Nanobody variants against a Polyporales transporter

A lone tryptophan, set in a loop near the N terminus, stood out in the site studied on this transporter from Polyporales. Most of the other residues lay on strands, where hydrophobic and charged side chains mixed, or in helices. The structures and binding effects described here were predicted by a model, and none should be taken as an experimental result.

Target sequence: MKLFHRKVQPWEVVEQQSVDAVPMFTEEEQAALDIVNVYDATMSGVYVFELKKVTNLRGAVAFARKTLLQDAATKGYNIFLFEGWKVTRLRRGKQQRAEVRYWGRPAYANKPAPRRQMPPFLAMLDNRND

Starting nanobody: EVQLVESGGGLVQAGGSLRLSCAASGFTVSDYVIGWYRQAPGKQRVVVASIPISGFKDYSNSVKGRFTISRDNAKNTVYLQMNSLKPEDTAVYYCAKVNNTFNGGFWEPEYYWGQGTQVTVSS

Backbone model:
């Protein structure tokens, strides 16, 4: 009788999609924001999402953005001037996960943004490969 | 039952090194993003380093180049090697498993924390 030791099968990368750093505001919008502090480096985070029968990759990237902004808020920043992300789809047998890396250049603005900000170029995720 | 147990904290002089361990049970560390966080007195808990399922590790800018996160899958343990320690690194260090699941139309985070280990860096 063979004793079973737990073997962890490796996750296979099925697909990766990424967006390079994208400026989030026009020159006019930046002037209107009254930016008083810019962090001289990029913040980033990585987040894992269990994928089920219905997948919401746009929502996962938006969630990653919100979470990273909350982390930036603990450091005294309230916007990102440049943003980017990478989605890695992973498969192991019937299990699927998405790993989202999100990054942005933090800044503090005295004035509210003129419109709601969302991750750039989310429509790329509509061409996913199962 | 999911559990994370930190160890390896202590008192060290500036410029010194410590290695923190996060022993996990009830889940496989290579299946999730595992993070090290720290909380200095009177401050919020902040992320220091993250190790993903695949791809590159992430570090906060304050520790980049000095700290290294790593994973030993055979021992189901995540480490934080801390070099060139500064008094500003003084904090309680926590490891965490974070998983995001889609429930009722929304993604929701689930954090599992260890008890923390104190790191004190004297000048």
């Amino acid at each position: 009788m063979k004793l079973f030791h737990r073997k962890v099968q490796p996750w296979e990368v099925v697909e990766q999609q990424s967006v390079d750093a994208v400026p989030m505001f026009t020159e006019e919008e930046q002037a209107a924001l009254d930016i008083v502090n810019v962090y001289d480096a990029t913040m980033s985070g990585v987040y894992v999402f269990e994928l089920k029968k219905v997948t919401n990759l746009r929502g996962a990237v938006a969630f990653a953005r919100k979470t990273l902004l909350q982390d930036a808020a603990t450091k005294g920043y309230n916007i990102f001037l440049f943003e980017g992300w990478k989605v890695t789809r992973l498969r192991r047998g019937k299990q699927q996960r998405a790993e989202v890396r999100y990054w942005g250049r933090p800044a503090y603005a005295n004035k509210p943004a003129p419109r709601r900000q969302m991750p750039p170029f989310l429509a790329m995720l509509d061409n996913r490969n199962d | 039952e999911v559990q994370l147990v930190e160890s390896g904290g202590g008192l060290v002089q500036a410029g010194g090194s410590l290695r923190l361990s996060c022993a996990a049970s009830g889940f496989t560390v290579s299946d999730y993003v595992i993070g090290w966080y720290r909380q200095a007195p009177g401050k919020q808990r902040v992320v220091v380093a993250s190790i993903p399922i695949s791809g590159f590790k992430d570090y906060s800018n304050s520790v980049k180049g000095r700290f290294t996160i790593s994973r030993d899958n055979a021992k189901n343990t995540v480490y934080l090697q801390m070099n060139s320690l500064k008094p500003e690194d003084t904090a309680v260090y926590y490891c965490a498993k974070v998983n995001n699941t889609f429930n009722g139309g929304f993604w929701e985070p689930e954090y599992y924390w260890g008890q923390g280990t104190q790191v004190t860096v004297s000048s």

Numbering ran sequentially along each chain, without an antibody scheme. Every mutation was made in the nanobody. Each variant was built on and compared with the incumbent, the best design up to that point.

The first variant changed Trp107 to Val in CDR3. The tryptophan had rested against target Phe49, Glu50, Leu51, Gly59, Ala60 and Phe63 and hydrogen-bonded to the target backbone at Asn56. It scored far below the starting design, and no reliable complex was predicted. Valine was probably too small to fill this space between strand and helix, and its side chain could not donate a hydrogen bond.

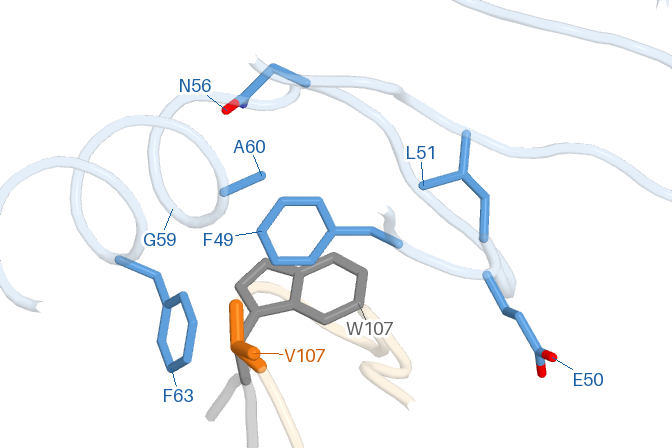
Trp107 to Val, with the old side chain in gray, the new one in orange and target residues, including Phe49, Leu51 and Phe63, in blue. Throughout, dashed lines are the polar contacts of just the one model drawn; some don't hold up in repeat predictions, and the text doesn't count them.

Asn99 to Asp altered a CDR3 residue that had touched and hydrogen-bonded to target Glu50. This variant also scored far below the incumbent, with its placement uncertain. Although the shape hardly changed, a hydrogen-bond donor had become a negative charge, which Glu50 would be expected to repel.

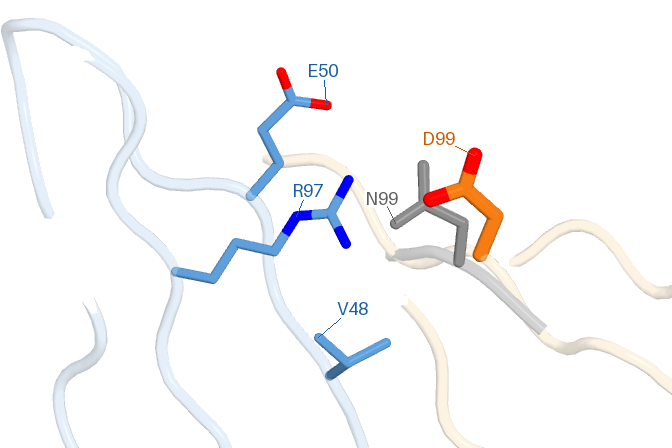
Asn99 to Asp beside target Val48, Glu50 and Arg97.

Lys57 to Thr in CDR2 came with Phe102 to Leu in CDR3. The lysine had only grazed target Arg101, while the phenylalanine had lain against target Asn56. The pair scored above the incumbent and was carried forward. Both new residues kept those contacts. Elsewhere, nanobody Pro52, Ile53 and Gly105 gained contacts with target Glu99, Arg97 and Asn56 respectively, while some packing on target Thr74 and Glu50 was lost. Removing a positive charge near Arg101 may have helped, but neither mutation was tested alone.

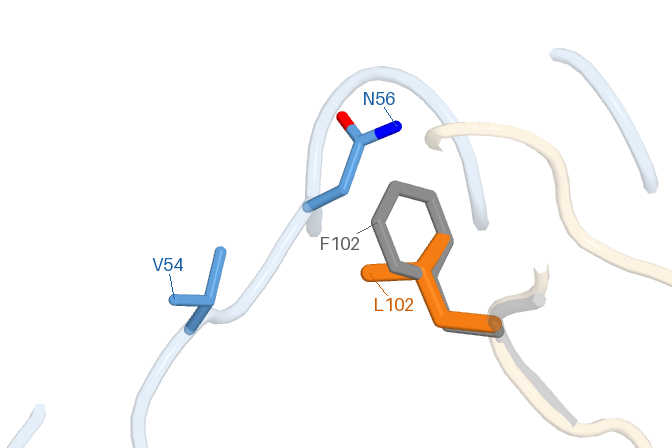
Phe102 to Leu beside target Val54 and Asn56.

In CDR1, Phe27 to Tyr added a hydroxyl to a residue with no consistent target contact. The result scored far below the incumbent and gave no dependable binding arrangement. The contacts did not explain this, although a disturbed loop conformation was one possibility.

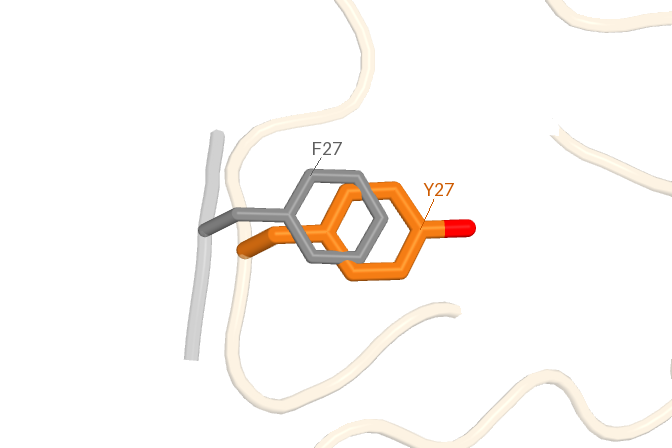
Phe27 to Tyr, with no target residue near enough to be drawn.

Ser54 to Thr modified a CDR2 residue that had hydrogen-bonded to target Glu99 through both backbone and side chain. Scoring above the incumbent, this variant took its place. Threonine preserved both bonds and also packed against the glutamate, so its extra methyl group probably improved the fit while the hydroxyl kept its role.

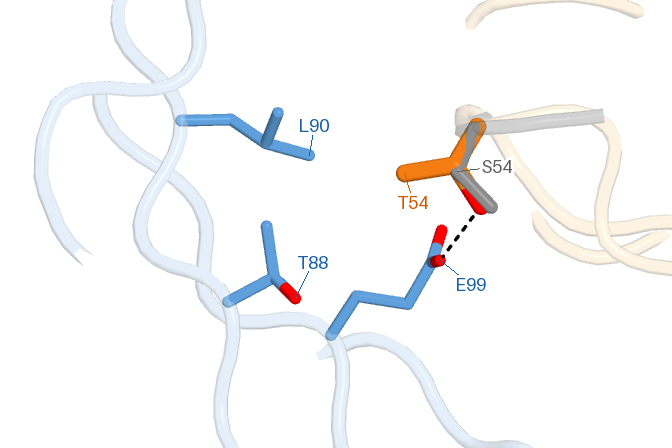
Ser54 to Thr near target Thr88, Leu90 and Glu99.

Asp58 to Lys reversed a charge in CDR2. The aspartate had formed a salt bridge with target Arg101, hydrogen-bonded to target Ser44 and packed against that stretch of strand. The variant scored far below the incumbent and could not be placed with confidence. Lysine presumably turned the attraction to Arg101 into repulsion.

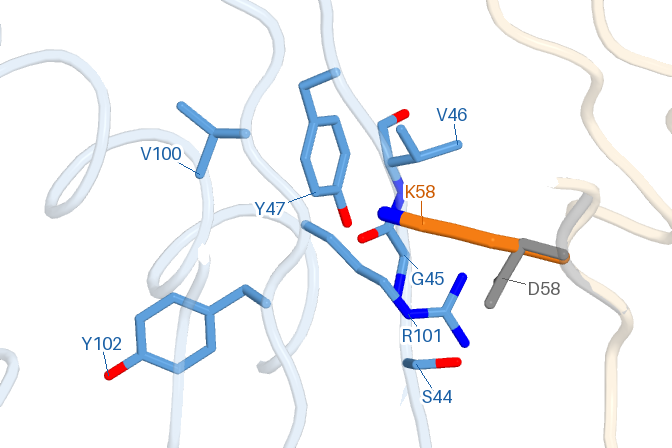
Asp58 to Lys, overlaid on the incumbent's pose, near target Ser44, Gly45 and Arg101.

Pro52 to Phe and Ile53 to Leu changed two CDR2 neighbors. The proline had contacted target Val46 and Glu99. The isoleucine had nestled among target Trp11, Val48, Leu90 and Arg97, with its backbone bonded to Glu99. Together the mutations scored far below the incumbent, and no convincing complex emerged. Either the bulky ring or the shifted branch point could have spoiled a close fit.

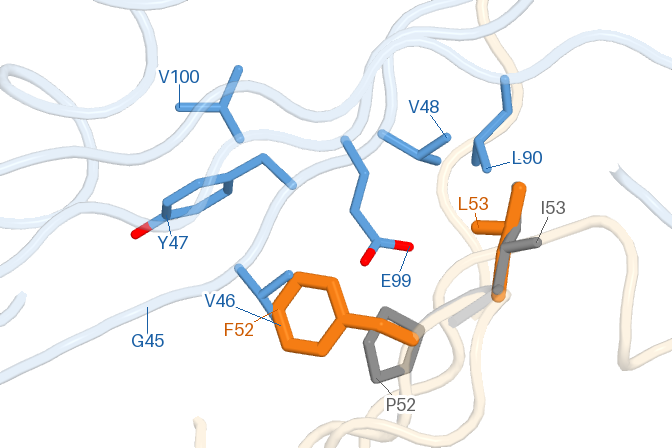
Pro52 to Phe and Ile53 to Leu, overlaid on the incumbent's pose, with target Val46, Val48, Leu90 and Glu99.

Asp31 to Trp in CDR1 was paired with the reversion Leu102 to Phe. The aspartate had made a hydrogen bond to target Trp11 and a salt bridge to target Arg92, and the leucine had touched target Val54 and Asn56. This combination scored far below the incumbent. The new tryptophan replaced both polar interactions with packing, although its backbone still bonded to target Arg97. The phenylalanine reached only Asn56, which lost its bond to nanobody Gly105. The missing salt bridge was a plausible cause, but the reversion could have contributed.

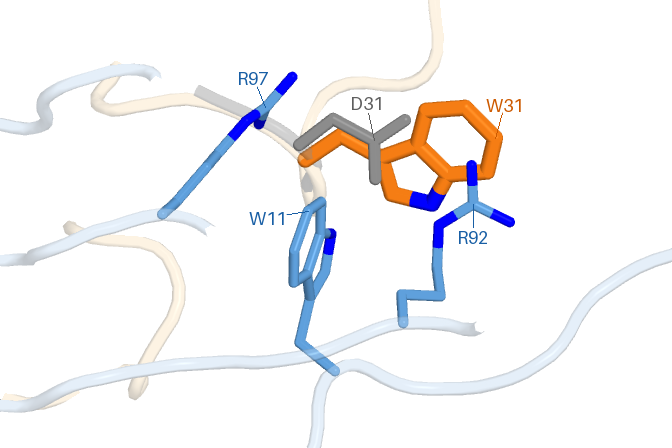
Asp31 to Trp among target Trp11, Arg92 and Arg97.

Pro109 to Thr replaced a CDR3 residue that had leaned on target Phe63. The variant scored above the incumbent and succeeded it. Threonine only brushed Phe63. Nanobody Asn99 regained its packing on target Glu50, while nanobody Leu102 and Gly105 lost contacts with target Asn56. These shifts did not clearly account for the gain, though removing proline's backbone constraint may have let the loop settle better.

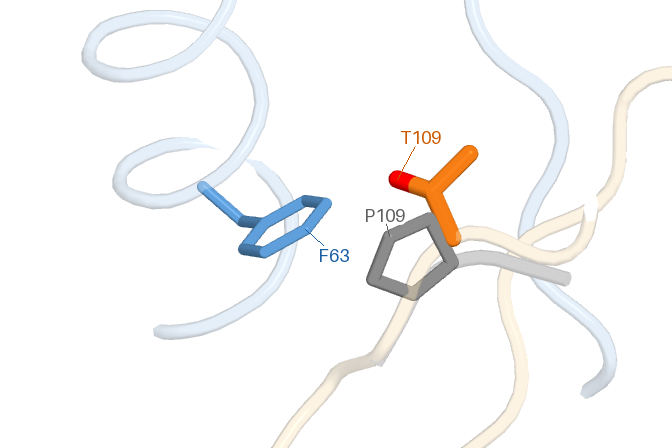
Pro109 to Thr next to target Phe63.

Val33 to Met lengthened a CDR1 side chain that had sat against target Tyr47 and Val48. It scored below the incumbent. Methionine additionally reached target Val46, and CDR2 gained some packing, but nanobody Tyr32 lost target Arg97 and nanobody Asn99 lost both its interactions with target Glu50. The longer side chain seemed to gain contact by displacing its neighbors.

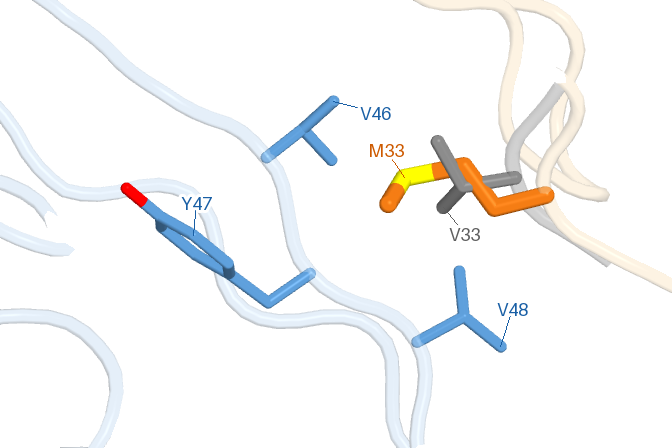
Val33 to Met against target Val46, Tyr47 and Val48.

Asp31 to Glu was combined with Asn100 to Tyr. The aspartate had bonded to target Trp11, Arg92 and Arg97. The asparagine, in CDR3, had paired its backbone with those of target Val48 and Glu50, while its side chain bonded to the Val48 backbone and touched target Phe49 and Phe63. The variant scored far below the incumbent, without a trustworthy pose. Tyrosine may have crowded the backbone pairing, though the longer acid at position 31 could also have mattered.

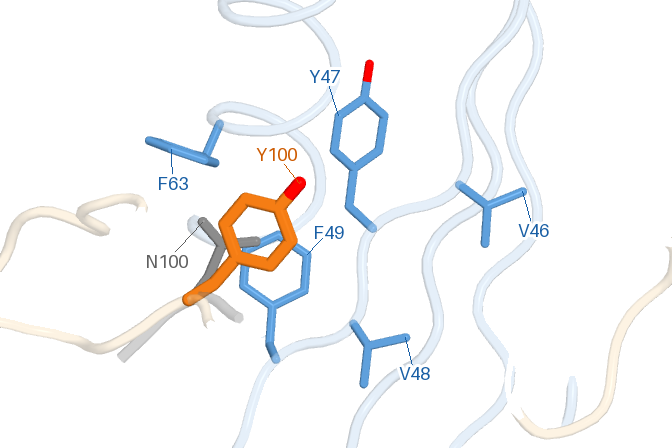
Asn100 to Tyr near target Val48, Phe49 and Phe63.

Asp58 to His revisited the aspartate that engaged target Ser44 and Arg101. Like lysine, histidine scored far below the incumbent and left the complex unresolved. Since histidine is mostly neutral, the two results suggested that avoiding a positive charge was not enough and that the small acid itself mattered.

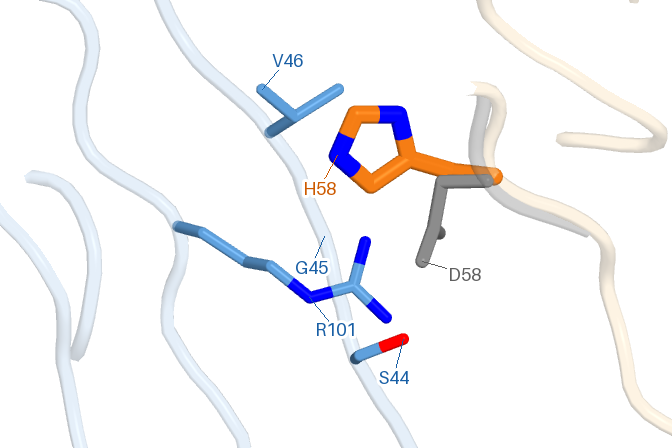
Asp58 to His, overlaid on the incumbent's pose, with target Ser44, Gly45, Val46 and Arg101.

Ser50 to Arg enlarged a CDR2 residue that had scarcely reached target Val46. It scored about level with the incumbent, which was retained. Arginine lay along target Val46 and Tyr47 and formed a salt bridge with target Asp71. The cost of ordering and desolvating a long, charged side chain may have cancelled these gains.

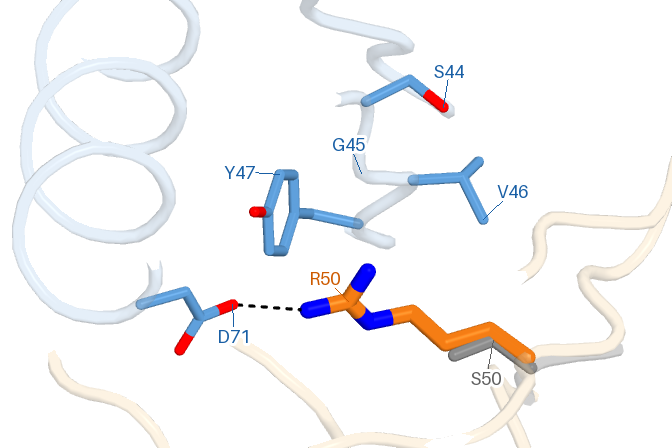
Ser50 to Arg near target Val46, Tyr47 and Asp71.

Val33 to Ile and Thr109 to Ile were introduced together. The valine had packed against target Tyr47 and Val48, and the threonine had made marginal contact with target Phe63. The pair scored far below the incumbent and yielded no reliable placement. Crowding at position 33 would agree with the methionine result, but an effect from position 109 could not be excluded.

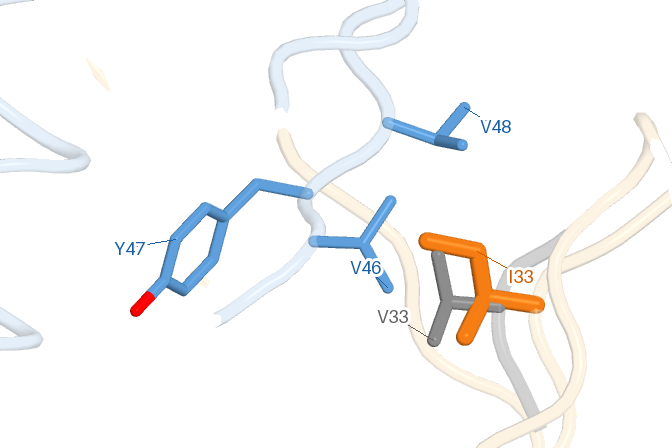
Val33 to Ile beside target Val46, Tyr47 and Val48.

Pro52 to Phe was then tried alone, at the proline that touched target Val46 and Glu99. The variant scored far below the incumbent, and its binding geometry was uncertain. This mutation was therefore damaging without any change at position 53, probably because the ring did not fit or the loop depended on proline's shape.

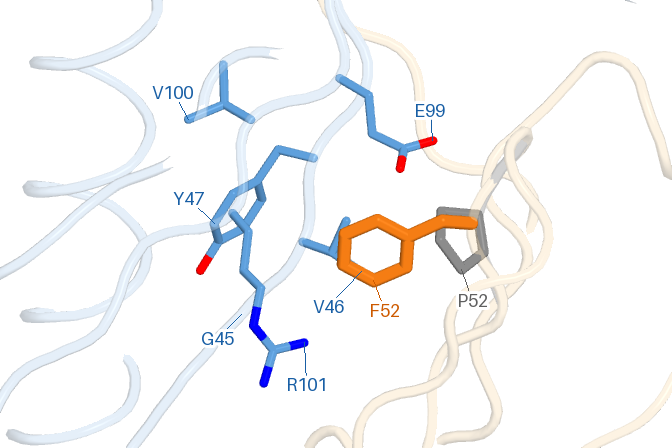
Pro52 to Phe, overlaid on the incumbent's pose, near target Val46, Glu99 and Arg101.

Ile53 to Thr put a smaller, polar residue where isoleucine had met target Trp11, Val48, Leu90 and Arg97. It scored far below the incumbent, with no well-defined complex. Threonine likely underfilled this largely hydrophobic patch and brought a hydroxyl into poorly suited surroundings.

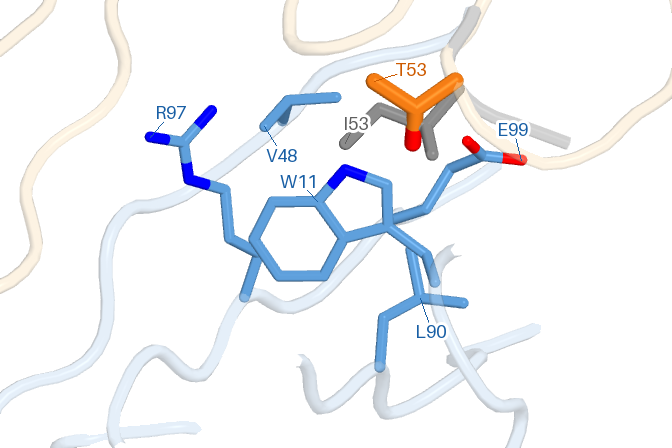
Ile53 to Thr, overlaid on the incumbent's pose, among target Trp11, Val48 and Leu90.

Thr54 to Ser was joined by Thr109 to Asn. The first threonine had bonded to and packed against target Glu99, and the second had skimmed target Phe63. This variant scored far below the incumbent and could not be positioned reliably. Serine gave up a helpful methyl group, but earlier designs had tolerated it, so asparagine or the combination probably added to the loss.

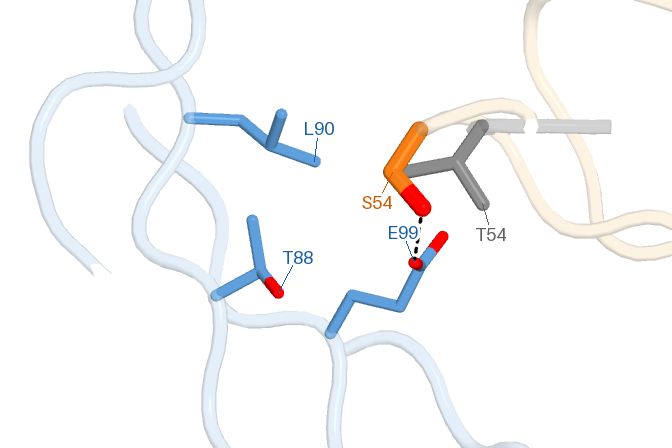
Thr54 to Ser near target Thr88, Leu90 and Glu99.

Asn99 to Leu exchanged the amide that had touched and hydrogen-bonded to target Glu50 for a hydrocarbon of similar size. The variant scored above the incumbent and was kept. Leucine gave up the bond but packed against target Val48, Glu50 and Arg97. Nanobody Asp58 gained contact with target Val46, while nanobody Tyr32 and Thr101 lost packing and Trp107 lost its hydrogen bond. Covering the valine and the nonpolar stems of the two charged residues apparently outweighed those losses.

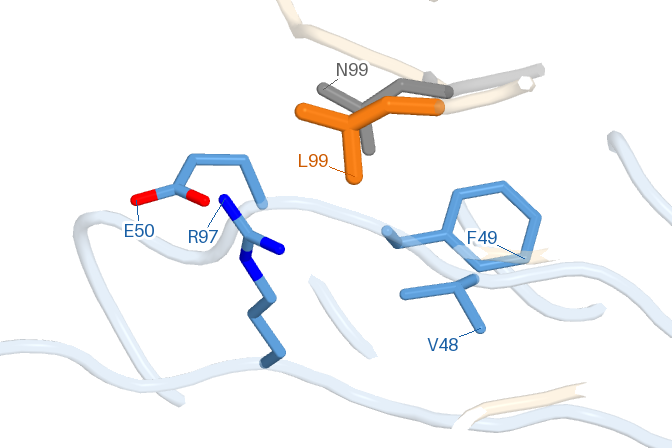
Asn99 to Leu among target Val48, Phe49, Glu50 and Arg97.

That variant was the best overall. It carried Ser54 to Thr, Lys57 to Thr, Asn99 to Leu, Phe102 to Leu and Pro109 to Thr, scored far above the starting nanobody and had a confidently predicted interface.

Final nanobody: EVQLVESGGGLVQAGGSLRLSCAASGFTVSDYVIGWYRQAPGKQRVVVASIPITGFTDYSNSVKGRFTISRDNAKNTVYLQMNSLKPEDTAVYYCAKVLNTLNGGFWETEYYWGQGTQVTVSS

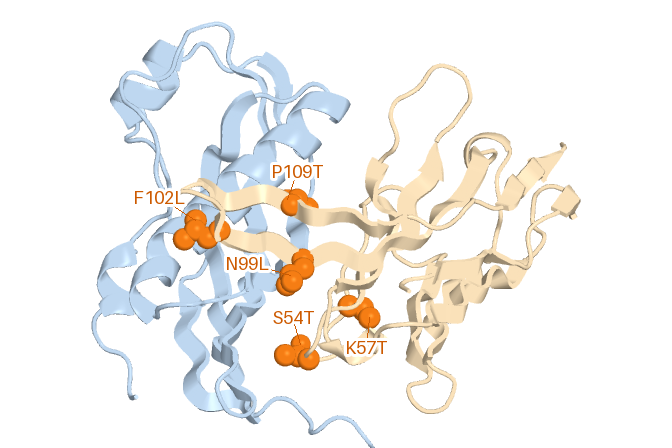
The final complex, with the target in pale blue, the nanobody in pale orange and the side chains that differ from the start as orange spheres.

Overall, the predictions favored a nanobody with closely fitted hydrophobic side chains: a large aromatic at Trp107 between the target's strand and helix, Ile53 on the patch around target Val48 and Leu90, and Leu99 across target Val48, Glu50 and Arg97. They also favored matched polar groups, with nanobody Asp58 facing target Arg101 and nanobody Thr54 bonded to target Glu99. Nanobody Asp31, paired with target Arg92, and nanobody Asn100, bonded along the target's strand, looked worth preserving, although they were changed only in double variants. Threonine was preferred to proline at nanobody position 109, while Thr57 and Leu102 were supported only as a pair.

The predictions disfavored extra bulk at nanobody Val33 and Pro52, smaller residues at 53 and 107, loss of the acid at 58, an acid at 99 and tyrosine at 27. Added contacts alone, as with arginine at 50, were no assurance of stronger predicted binding.